Student: The target is a GNAT family N-acetyltransferase from Bacillaceae.

Target sequence: MTIDYRFYESPSDLDLQYDFWNQMTQTLPYAWKPTLSPKLFENQPEFDAKSRCFAFDGDQLVGYISFSGKGDFVSLGYPWVLPEYEDKVRDELFERVYQFAISEEYGGKLFAQRFRGQWSKQIDYFLSKGFNITSRSQIVGAHYPLLIKAIQNIPGFSYEIRDQFQFNVWKELKMKQQILTNEQVAMMNEYYSSIEFDYAVECKLENQIFAYFGMTIRPDTRYSEILAVAYTEAAIPHFYDIMSIIHNENINRKVVAVTISKSQIPKGVLQEKLGFTPLTEDVMMHKR

Starting binder: MTLLDFLSFFDSEYQDEVDELVSYYKKNGGFNKEFFKKLYKIFRSFDISHEYQEQVILLLLDR

Here is the predicted structure of the unmutated complex.
């Protein structure tokens, strides 16, 4: 068995890597699917020939690793390898790219990579190579049907649901939480105005707005994301009521699941009482 | 978190393209609605949570 290793040679190698990556990750939980849109790449230069390394057994692609070193850090990919070739090829792919990545051209940069928290094989491999976990970001979600507690008559509490996102409401609340420059506000406005929100929920206590949430719904999957979030500390005792409003509206809109970053849920609020369970997480790994 | 730290959330075959996209619009008139539409599609392709999306948007001014 003779394994031939080569770097990227032509645009057709992008199809090879994409097909191989999809094959290797199709059984991994929460694998993201990179866009294939030509519009994303229409004005891009050619890929660096050293950014991709392939392993072949004759004409068969049996392994692939990616690498990016153009920026301030090196993104060092997992060496994806067919199971029967793993013992022979995985470490060799990693070492070929690693030795290149520490060469004079790229040396001294921070190494970085992201995996889903459930990808223990990938995480363990990078731990064994001297990477450390530097951050975790948990995503929580709820699947419907969900038993929703009826919202009781709460003195002074009122809410409104609109089919549009109102940036100025978000801005007023966000600026109570965080000092934003005029340029930051303008940039957030451009970003949110580019997104077609499906609805927003505005909550008031004693006629003062204290929470504002903007939601998107994917029309093809009926999955929703709680996408824009602003609230004051006054929202914390009412967070369960706010989530009940959102869950009821999602049910009325035939949403099948909703997600939020766990970091948007205040400390002291029990996510299980909101109907949320852990779905996945992003694990950032660094090596110096 | 810097923008480049955040870009490490993408697979390396897309990281260079995202960095070049940011650089192109920064050089050629700034970050506008067309840029943000493209960026949102990328965030969706990689299932980037809104918290990280917001952090990236706020960091674009620092780069």
């Amino acid at each position: 068995m003779t394994i031939d290793y080569r770097f990227y040679e032509s645009p057709s190698d992008l199809d090879l890597q994409y097909d191989f990556w999809n094959q290797m990750t199709q059984t991994l939980p929460y694998a993201w699917k990179p866009t294939l849109s030509p519009k994303l790449f229409e004005n891009q230069p050619e890929f660096d020939a050293k950014s991709r390394c392939f392993a072949f057994d004759g004409d068969q692609l049996v392994g692939y690793i990616s690498f990016s070193g153009k920026g301030d850090f090196v993104s060092l990919g997992y060496p994806w390898v067919l199971p029967e070739y793993e013992d022979k090829v995985r470490d060799e792919l990693f070492e070929r790219v690693y030795q290149f990545a520490i060469s004079e051209e790229y040396g001294g940069k921070l190494f970085a990579q992201r995996f889903r928290g459930q990808w223990s094989k990938q995480i363990d491999y990078f731990l064994s190579k001297g990477f450390n976990i530097t951050s975790r970001s948990q995503i929580v979600g709820a699947h419907y049907p969900l038993l929703i507690k009826a919202i009781q008559n709460i003195p002074g509490f009122s809410y409104e649901i609109r089919d549009q996102f109102q940036f100025n409401v978000w801005k007023e609340l966000k600026m109570k939480q965080q000092i934003l420059t005029n340029e930051q506000v303008a940039m957030m406005n451009e970003y949110y105005s580019s997104i077609e929100f499906d609805y927003a929920v505005e909550c008031k206590l004693e006629n003062q707005i204290f929470a504002y949430f903007g939601m998107t719904i994917r029309p093809d999957t009926r999955y929703s994301e709680i996408l824009a979030v602003a609230y004051t500390e006054a929202a914390i005792p009412h967070f369960y009521d706010i989530m009940s409003i959102i869950h009821n509206e999602n049910i009325n809109r035939k949403v099948v699941a909703v997600t939020i970053s766990k970091s948007q849920i205040p400390k002291g609020v029990l996510q299980e009482k909101l109907g949320f369970t852990p779905l996945t997480e992003d694990v950032m790994m660094h090596k110096r | 978190m810097t923008l480049l730290d955040f870009l490490s959330f993408f697979d390396s075959e897309y990281q260079d393209e995202v960095d070049e996209l940011v650089s192109y619009y920064k050089k050629n008139g700034g970050f506008n609605k067309e840029f943000f539409k493209k960026l949102y599609k990328i965030f969706r392709s990689f299932d980037i949570s809104h918290e990280y999306q917001e952090q990236v948007i706020l960091l674009l001014l620092d780069r």

Tutor: All structures and binding effects here are computed predictions, not experimental measurements.

Student: In binder helix 1, S8 touches target F73 and M284; in helix 3, F36 touches target M187, E190 and Y191. Is S8V+F36Y positive, negative or null for affinity?

Tutor: Null, by prediction, so the start remains the running best. V8 adds target A112, while Y36 gives up M187. Both mutations seem tolerated, though their effects could cancel.

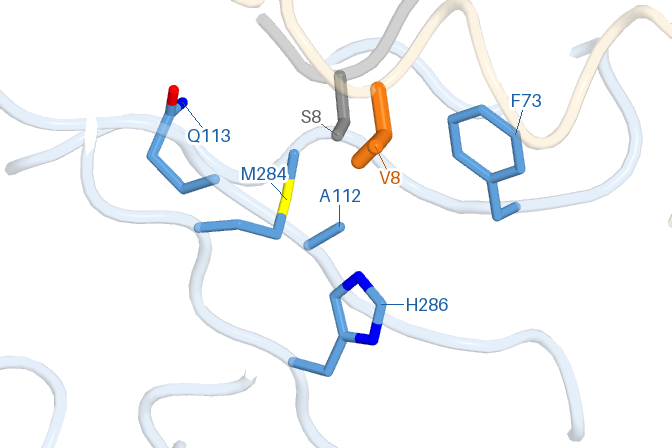
S8V near target F73, A112 and M284, with the old side chain gray, the new one orange and target residues blue. In every panel, a dashed line is a polar contact in that particular model; the text follows the consensus of the predictions, so the two can differ.

Student: Binder loop residue S49 rests on target I139, and Y52 in helix 4 hydrogen-bonds to target S137. Does S49L+Y52S make a stronger partner than the running best?

Tutor: No, a far weaker one is predicted, with no reliable placement on the target. Added loop bulk or the lost aromatic ring could be responsible.

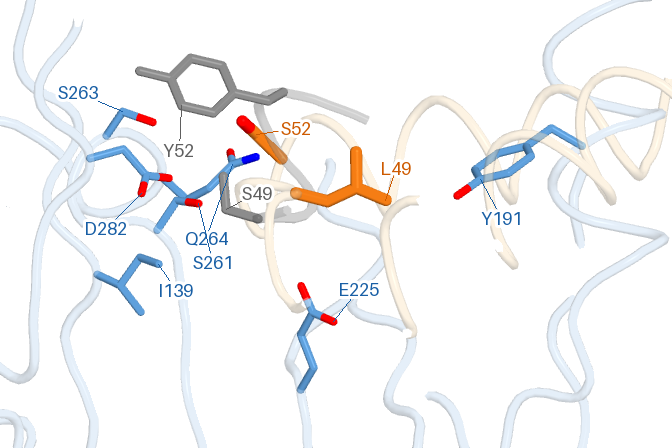
S49L+Y52S laid onto the earlier pose, near target I139, S261 and D282.

Student: S12 in binder helix 2 hydrogen-bonds to target S66. R44 in helix 3 pairs with target E225 but sits near positive R218. Would S12N+R44D lose grip?

Tutor: Yes, its predicted grip loosens. N12 adds hydrogen bonds to target S68 and S75, and D44 forms a salt bridge with R218 instead of E225. These plausible contacts don't explain the decline.

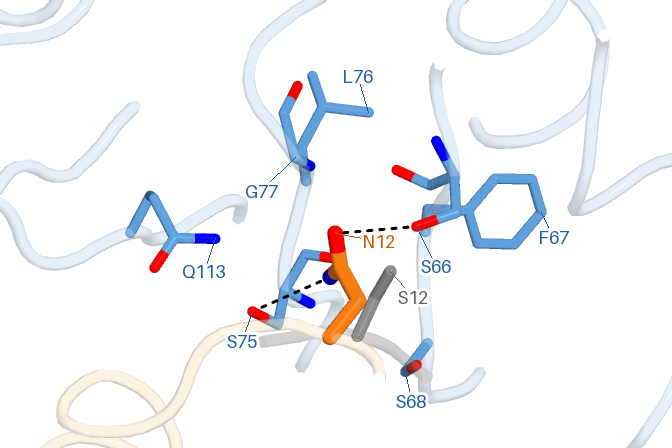
S12N beside target S66, S68 and S75.

Student: F9 in binder helix 1 lies against target R114 and M284. Which way does affinity move with F9L?

Tutor: Upward in the model, making this the running best. L9 keeps both neighbors but loses a backbone hydrogen bond to R114. A smaller hydrophobic side chain may let the binder settle better, as its Y14 now reaches target L36.

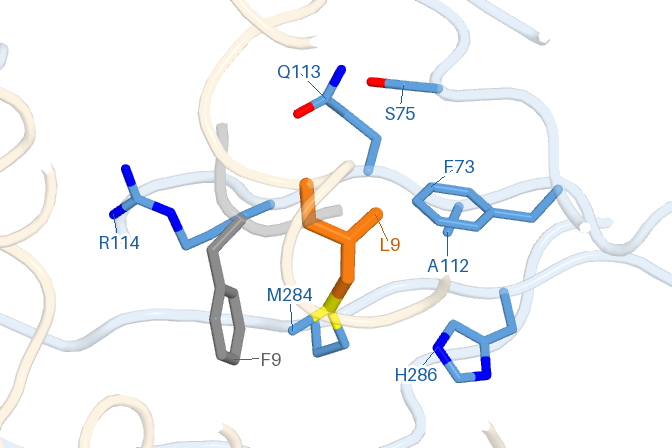
F9L near target F73, R114 and M284.

Student: In binder helix 4, H50 hydrogen-bonds to target Y192 and the L227 backbone, while I57 touches target M187, M188 and Y191. Tighter or looser after H50G+I57V?

Tutor: Tighter, as computed, and both carry forward. The G50 backbone bonds to target E225, and V57 keeps the same neighbors. Less bulk may help the helix seat, but neither mutation can be credited alone.

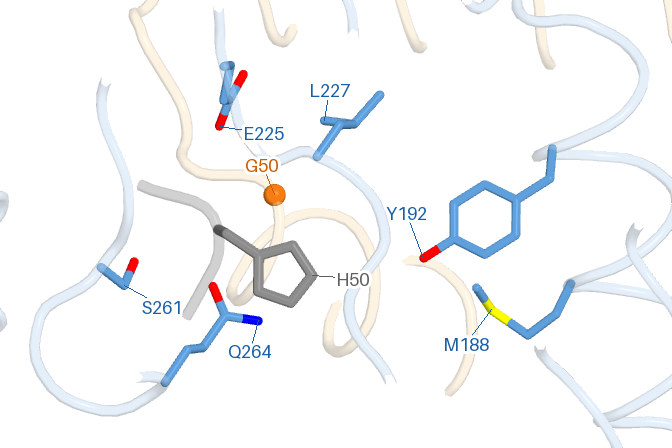
H50G near target Y192, E225 and L227.

Student: Binder S8 now touches target A112 and Q113, and D16 in helix 2 hydrogen-bonds to target S68, G69 and K70. Is binding lost with S8L+D16Y?

Tutor: No, it's predicted to be preserved, and the running best stands. L8 adds target F73, R114 and M284, while Y16 trades those hydrogen bonds for packing against Q44 and E46. Extra packing may offset the polar losses.

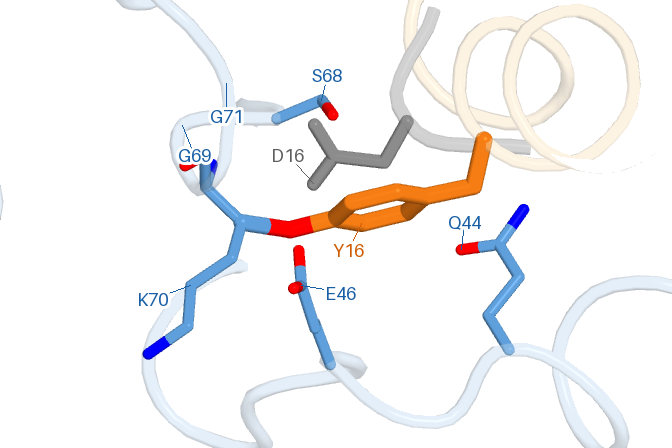
D16Y near target Q44, E46, S68 and K70.

Student: Y40 in binder helix 3 lies against target Y191 and I195, and loop residue I48 just grazes target R114 and E225. How does Y40W+I48W rate for affinity?

Tutor: Strongly negative, the model says, and no dependable complex emerges. Tryptophan may be too large at either site or both.

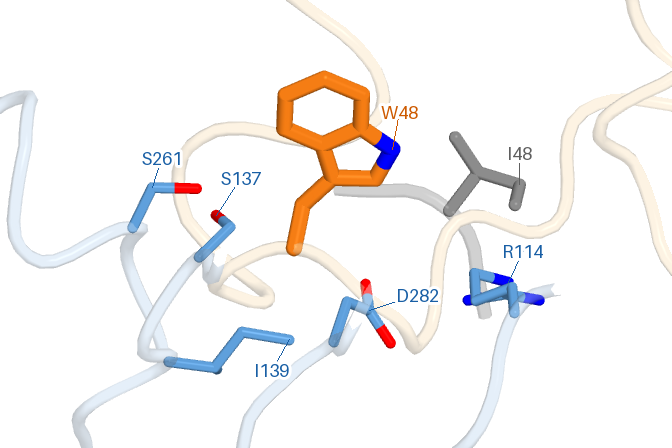
I48W laid onto the earlier pose, near target R114, I139 and D282.

Student: In binder helix 4, L58 touches target L180, Q184 and M188, and L60 touches target M187. Does L58Q+L60S give the target a stronger partner?

Tutor: No, a much weaker one is expected, and its position is uncertain. Polar side chains probably cover this largely hydrophobic patch poorly.

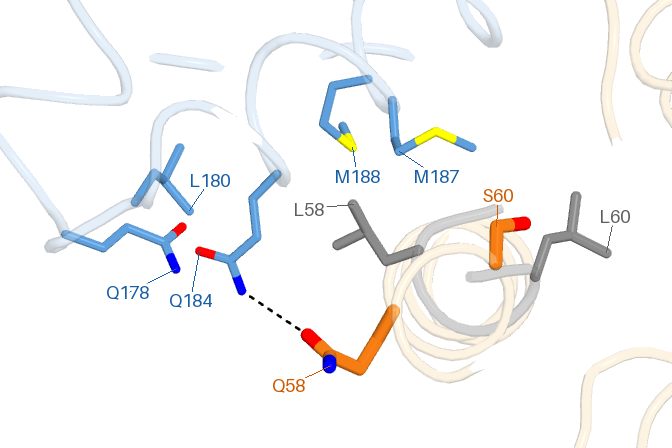
L58Q+L60S near target L180, M187 and M188.

Student: E20 in binder helix 2 touches target P45, and loop residue L61 meets target E183, Q184 and M187. Would E20S+L61V loosen the grip?

Tutor: No, the modelled grip tightens, and this becomes the running best. The binder shifts, with S20 against target L40, F41 and Q44 and V61 keeping the same neighbors. The shorter side chains may together permit a better fit.

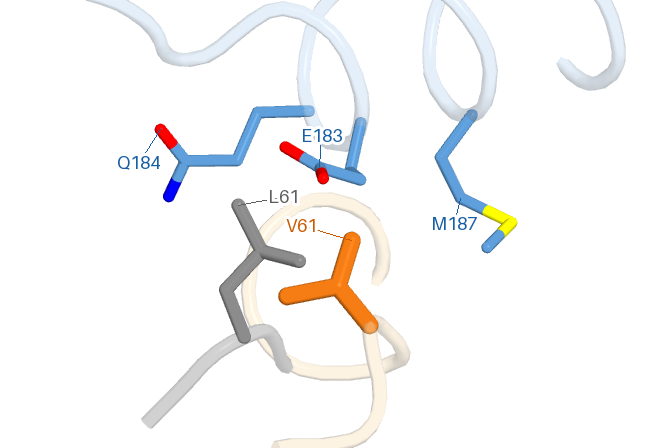
L61V beside target E183, Q184 and M187.

Student: E13 in binder helix 2 hydrogen-bonds to target Y64 and S66. Where does affinity go with E13L?

Tutor: Downward, by prediction. L13 touches target Q17, but its side chain cannot accept hydrogen bonds from those hydroxyls, which likely explains the loss.

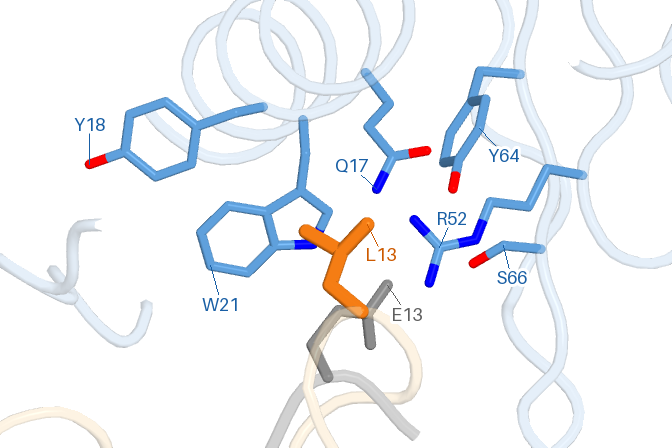
E13L near target Q17, Y64 and S66.

Student: Binder loop residue D47 forms a salt bridge with target R116. Tighter or looser after D47Q?

Tutor: Looser in the model. Q47 hydrogen-bonds to R116, but a neutral amide seems a poor substitute for a negative charge beside this arginine.

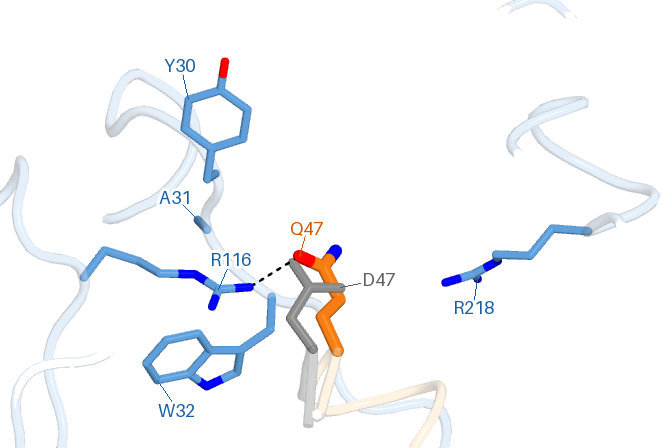
D47Q near target W32 and R116.

Student: Binder L58 sits against target L180, Q184 and M188. Is binding lost with L58F?

Tutor: Yes, predicted binding declines. F58 touches the same residues, so its contacts don't explain why. Leucine's shape may matter as well as its hydrophobicity.

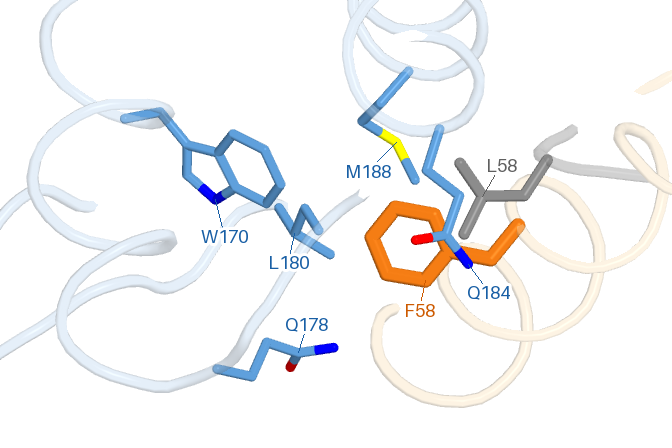
L58F beside target L180, Q184 and M188.

Student: Binder S20 touches target L40, F41 and Q44, and V57 meets target M187, M188 and Y191. Is S20L+V57Y positive, negative or null?

Tutor: Strongly negative for computed affinity. The binder shifts: L20 retains only target Q44, and Y57 leaves M187 and Y191 for L180 and Q184. Extra bulk at one or both positions may push it out of place.

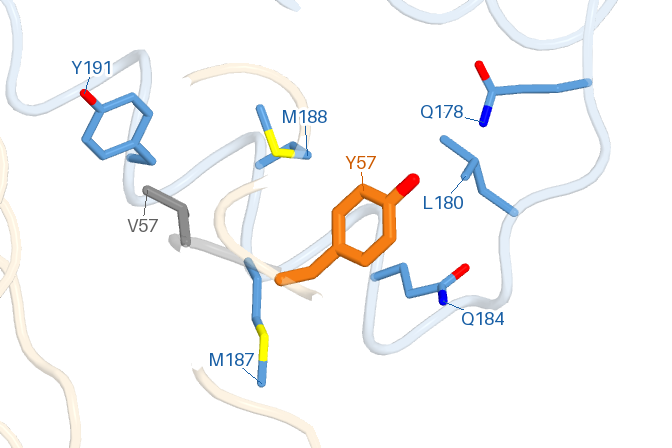
V57Y near target L180, Q184, M187 and Y191.

Student: D5 in binder helix 1 hydrogen-bonds to the backbone of target D72, despite their like charges. Does D5N make a stronger partner?

Tutor: No, a weaker one is predicted. N5 makes no lasting contact, and binder S8 loses its bond to the target F73 backbone. Those attachments apparently outweigh any relief from repulsion.

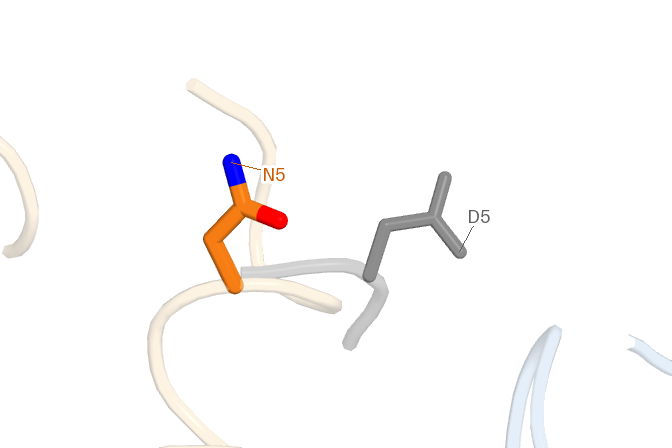
D5N, with the old binder laid onto the new pose.

Student: K33 in binder helix 3 touches target S194. Would K33Q lose grip?

Tutor: No, its expected grip stays about the same, so the running best keeps lysine. Q33 adds hydrogen bonds to target E190 and S194, which may merely replace bonds to water.

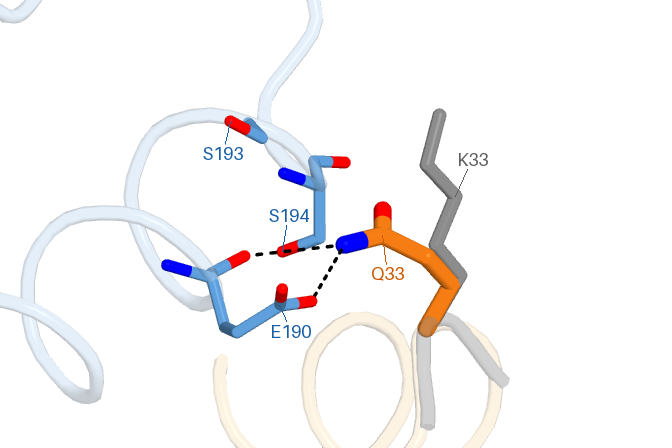
K33Q near target E190, S193 and S194.

Student: F46 in binder helix 3 rests on target W32 and P34. Which direction does affinity take with F46M?

Tutor: Downward, as modelled. M46 keeps target W32 and makes backbone hydrogen bonds to it and R116, but loses P34. A flat ring probably fits the tryptophan and proline better than a flexible chain does.

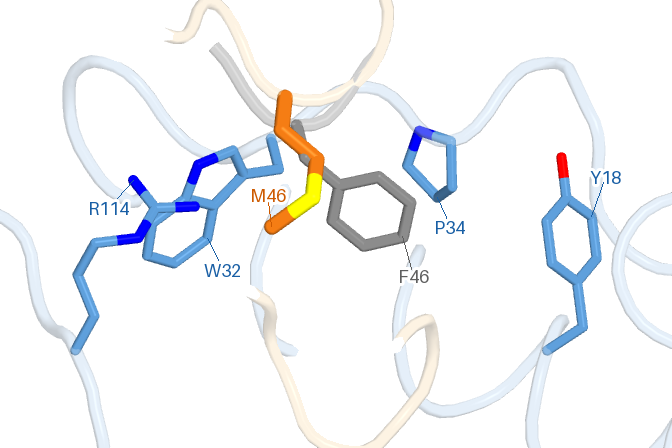
F46M beside target W32 and P34.

Student: Binder E13 bonds to target Y64 and S66, while I42 in helix 3 only brushes target L36. Tighter or looser after E13I+I42E?

Tutor: Far looser, by prediction, with no trustworthy arrangement to inspect. Losing glutamate's hydrogen bonds probably hurts, as with E13L, and a charge near L36 may add to the cost.

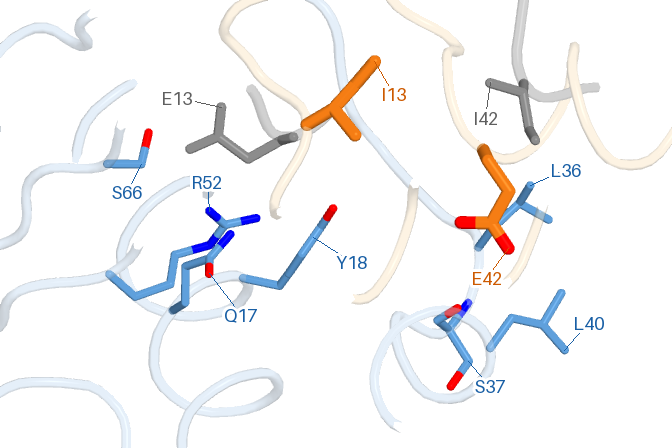
E13I+I42E laid onto the earlier pose, near target L36, R52 and S66.

Student: Which design is best overall?

Tutor: The one carrying F9L+E20S+H50G+I57V+L61V, which is predicted to bind far better than the start.

Its sequence: MTLLDFLSLFDSEYQDEVDSLVSYYKKNGGFNKEFFKKLYKIFRSFDISGEYQEQVVLLLVDR

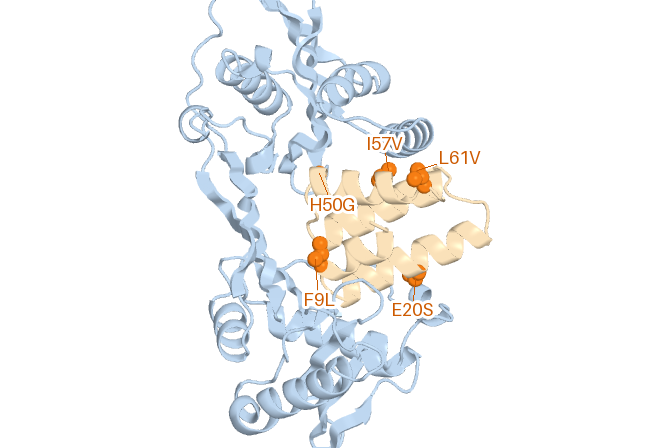
The final complex, with the target pale blue, the binder pale orange and side chains that differ from the start as orange spheres.

Student: What does this target want from a binder?

Tutor: The predictions favor hydrophobic side chains of moderate size along target L180, M187, M188 and Y191, supplied by binder V57, L58, L60 and V61. They also favor leucine over phenylalanine at binder position 9, but an aromatic ring at 46 against target W32 and P34.

Acidic side chains are favored at three binder sites: D5 by the target D72 backbone, E13 by target Y64 and S66, and D47 by target R116. Neutral replacements lower predicted binding at each.

Paired mutations give less certain support for small residues at binder positions 20 and 50, and for keeping S12, Y40, R44 and Y52. They argue against large rings at 48 and 57, tryptophan at 40, and polar residues at 58 and 60. Overall, the predictions favor a good fit and well-placed charges over simply adding bulk or hydrogen bonds.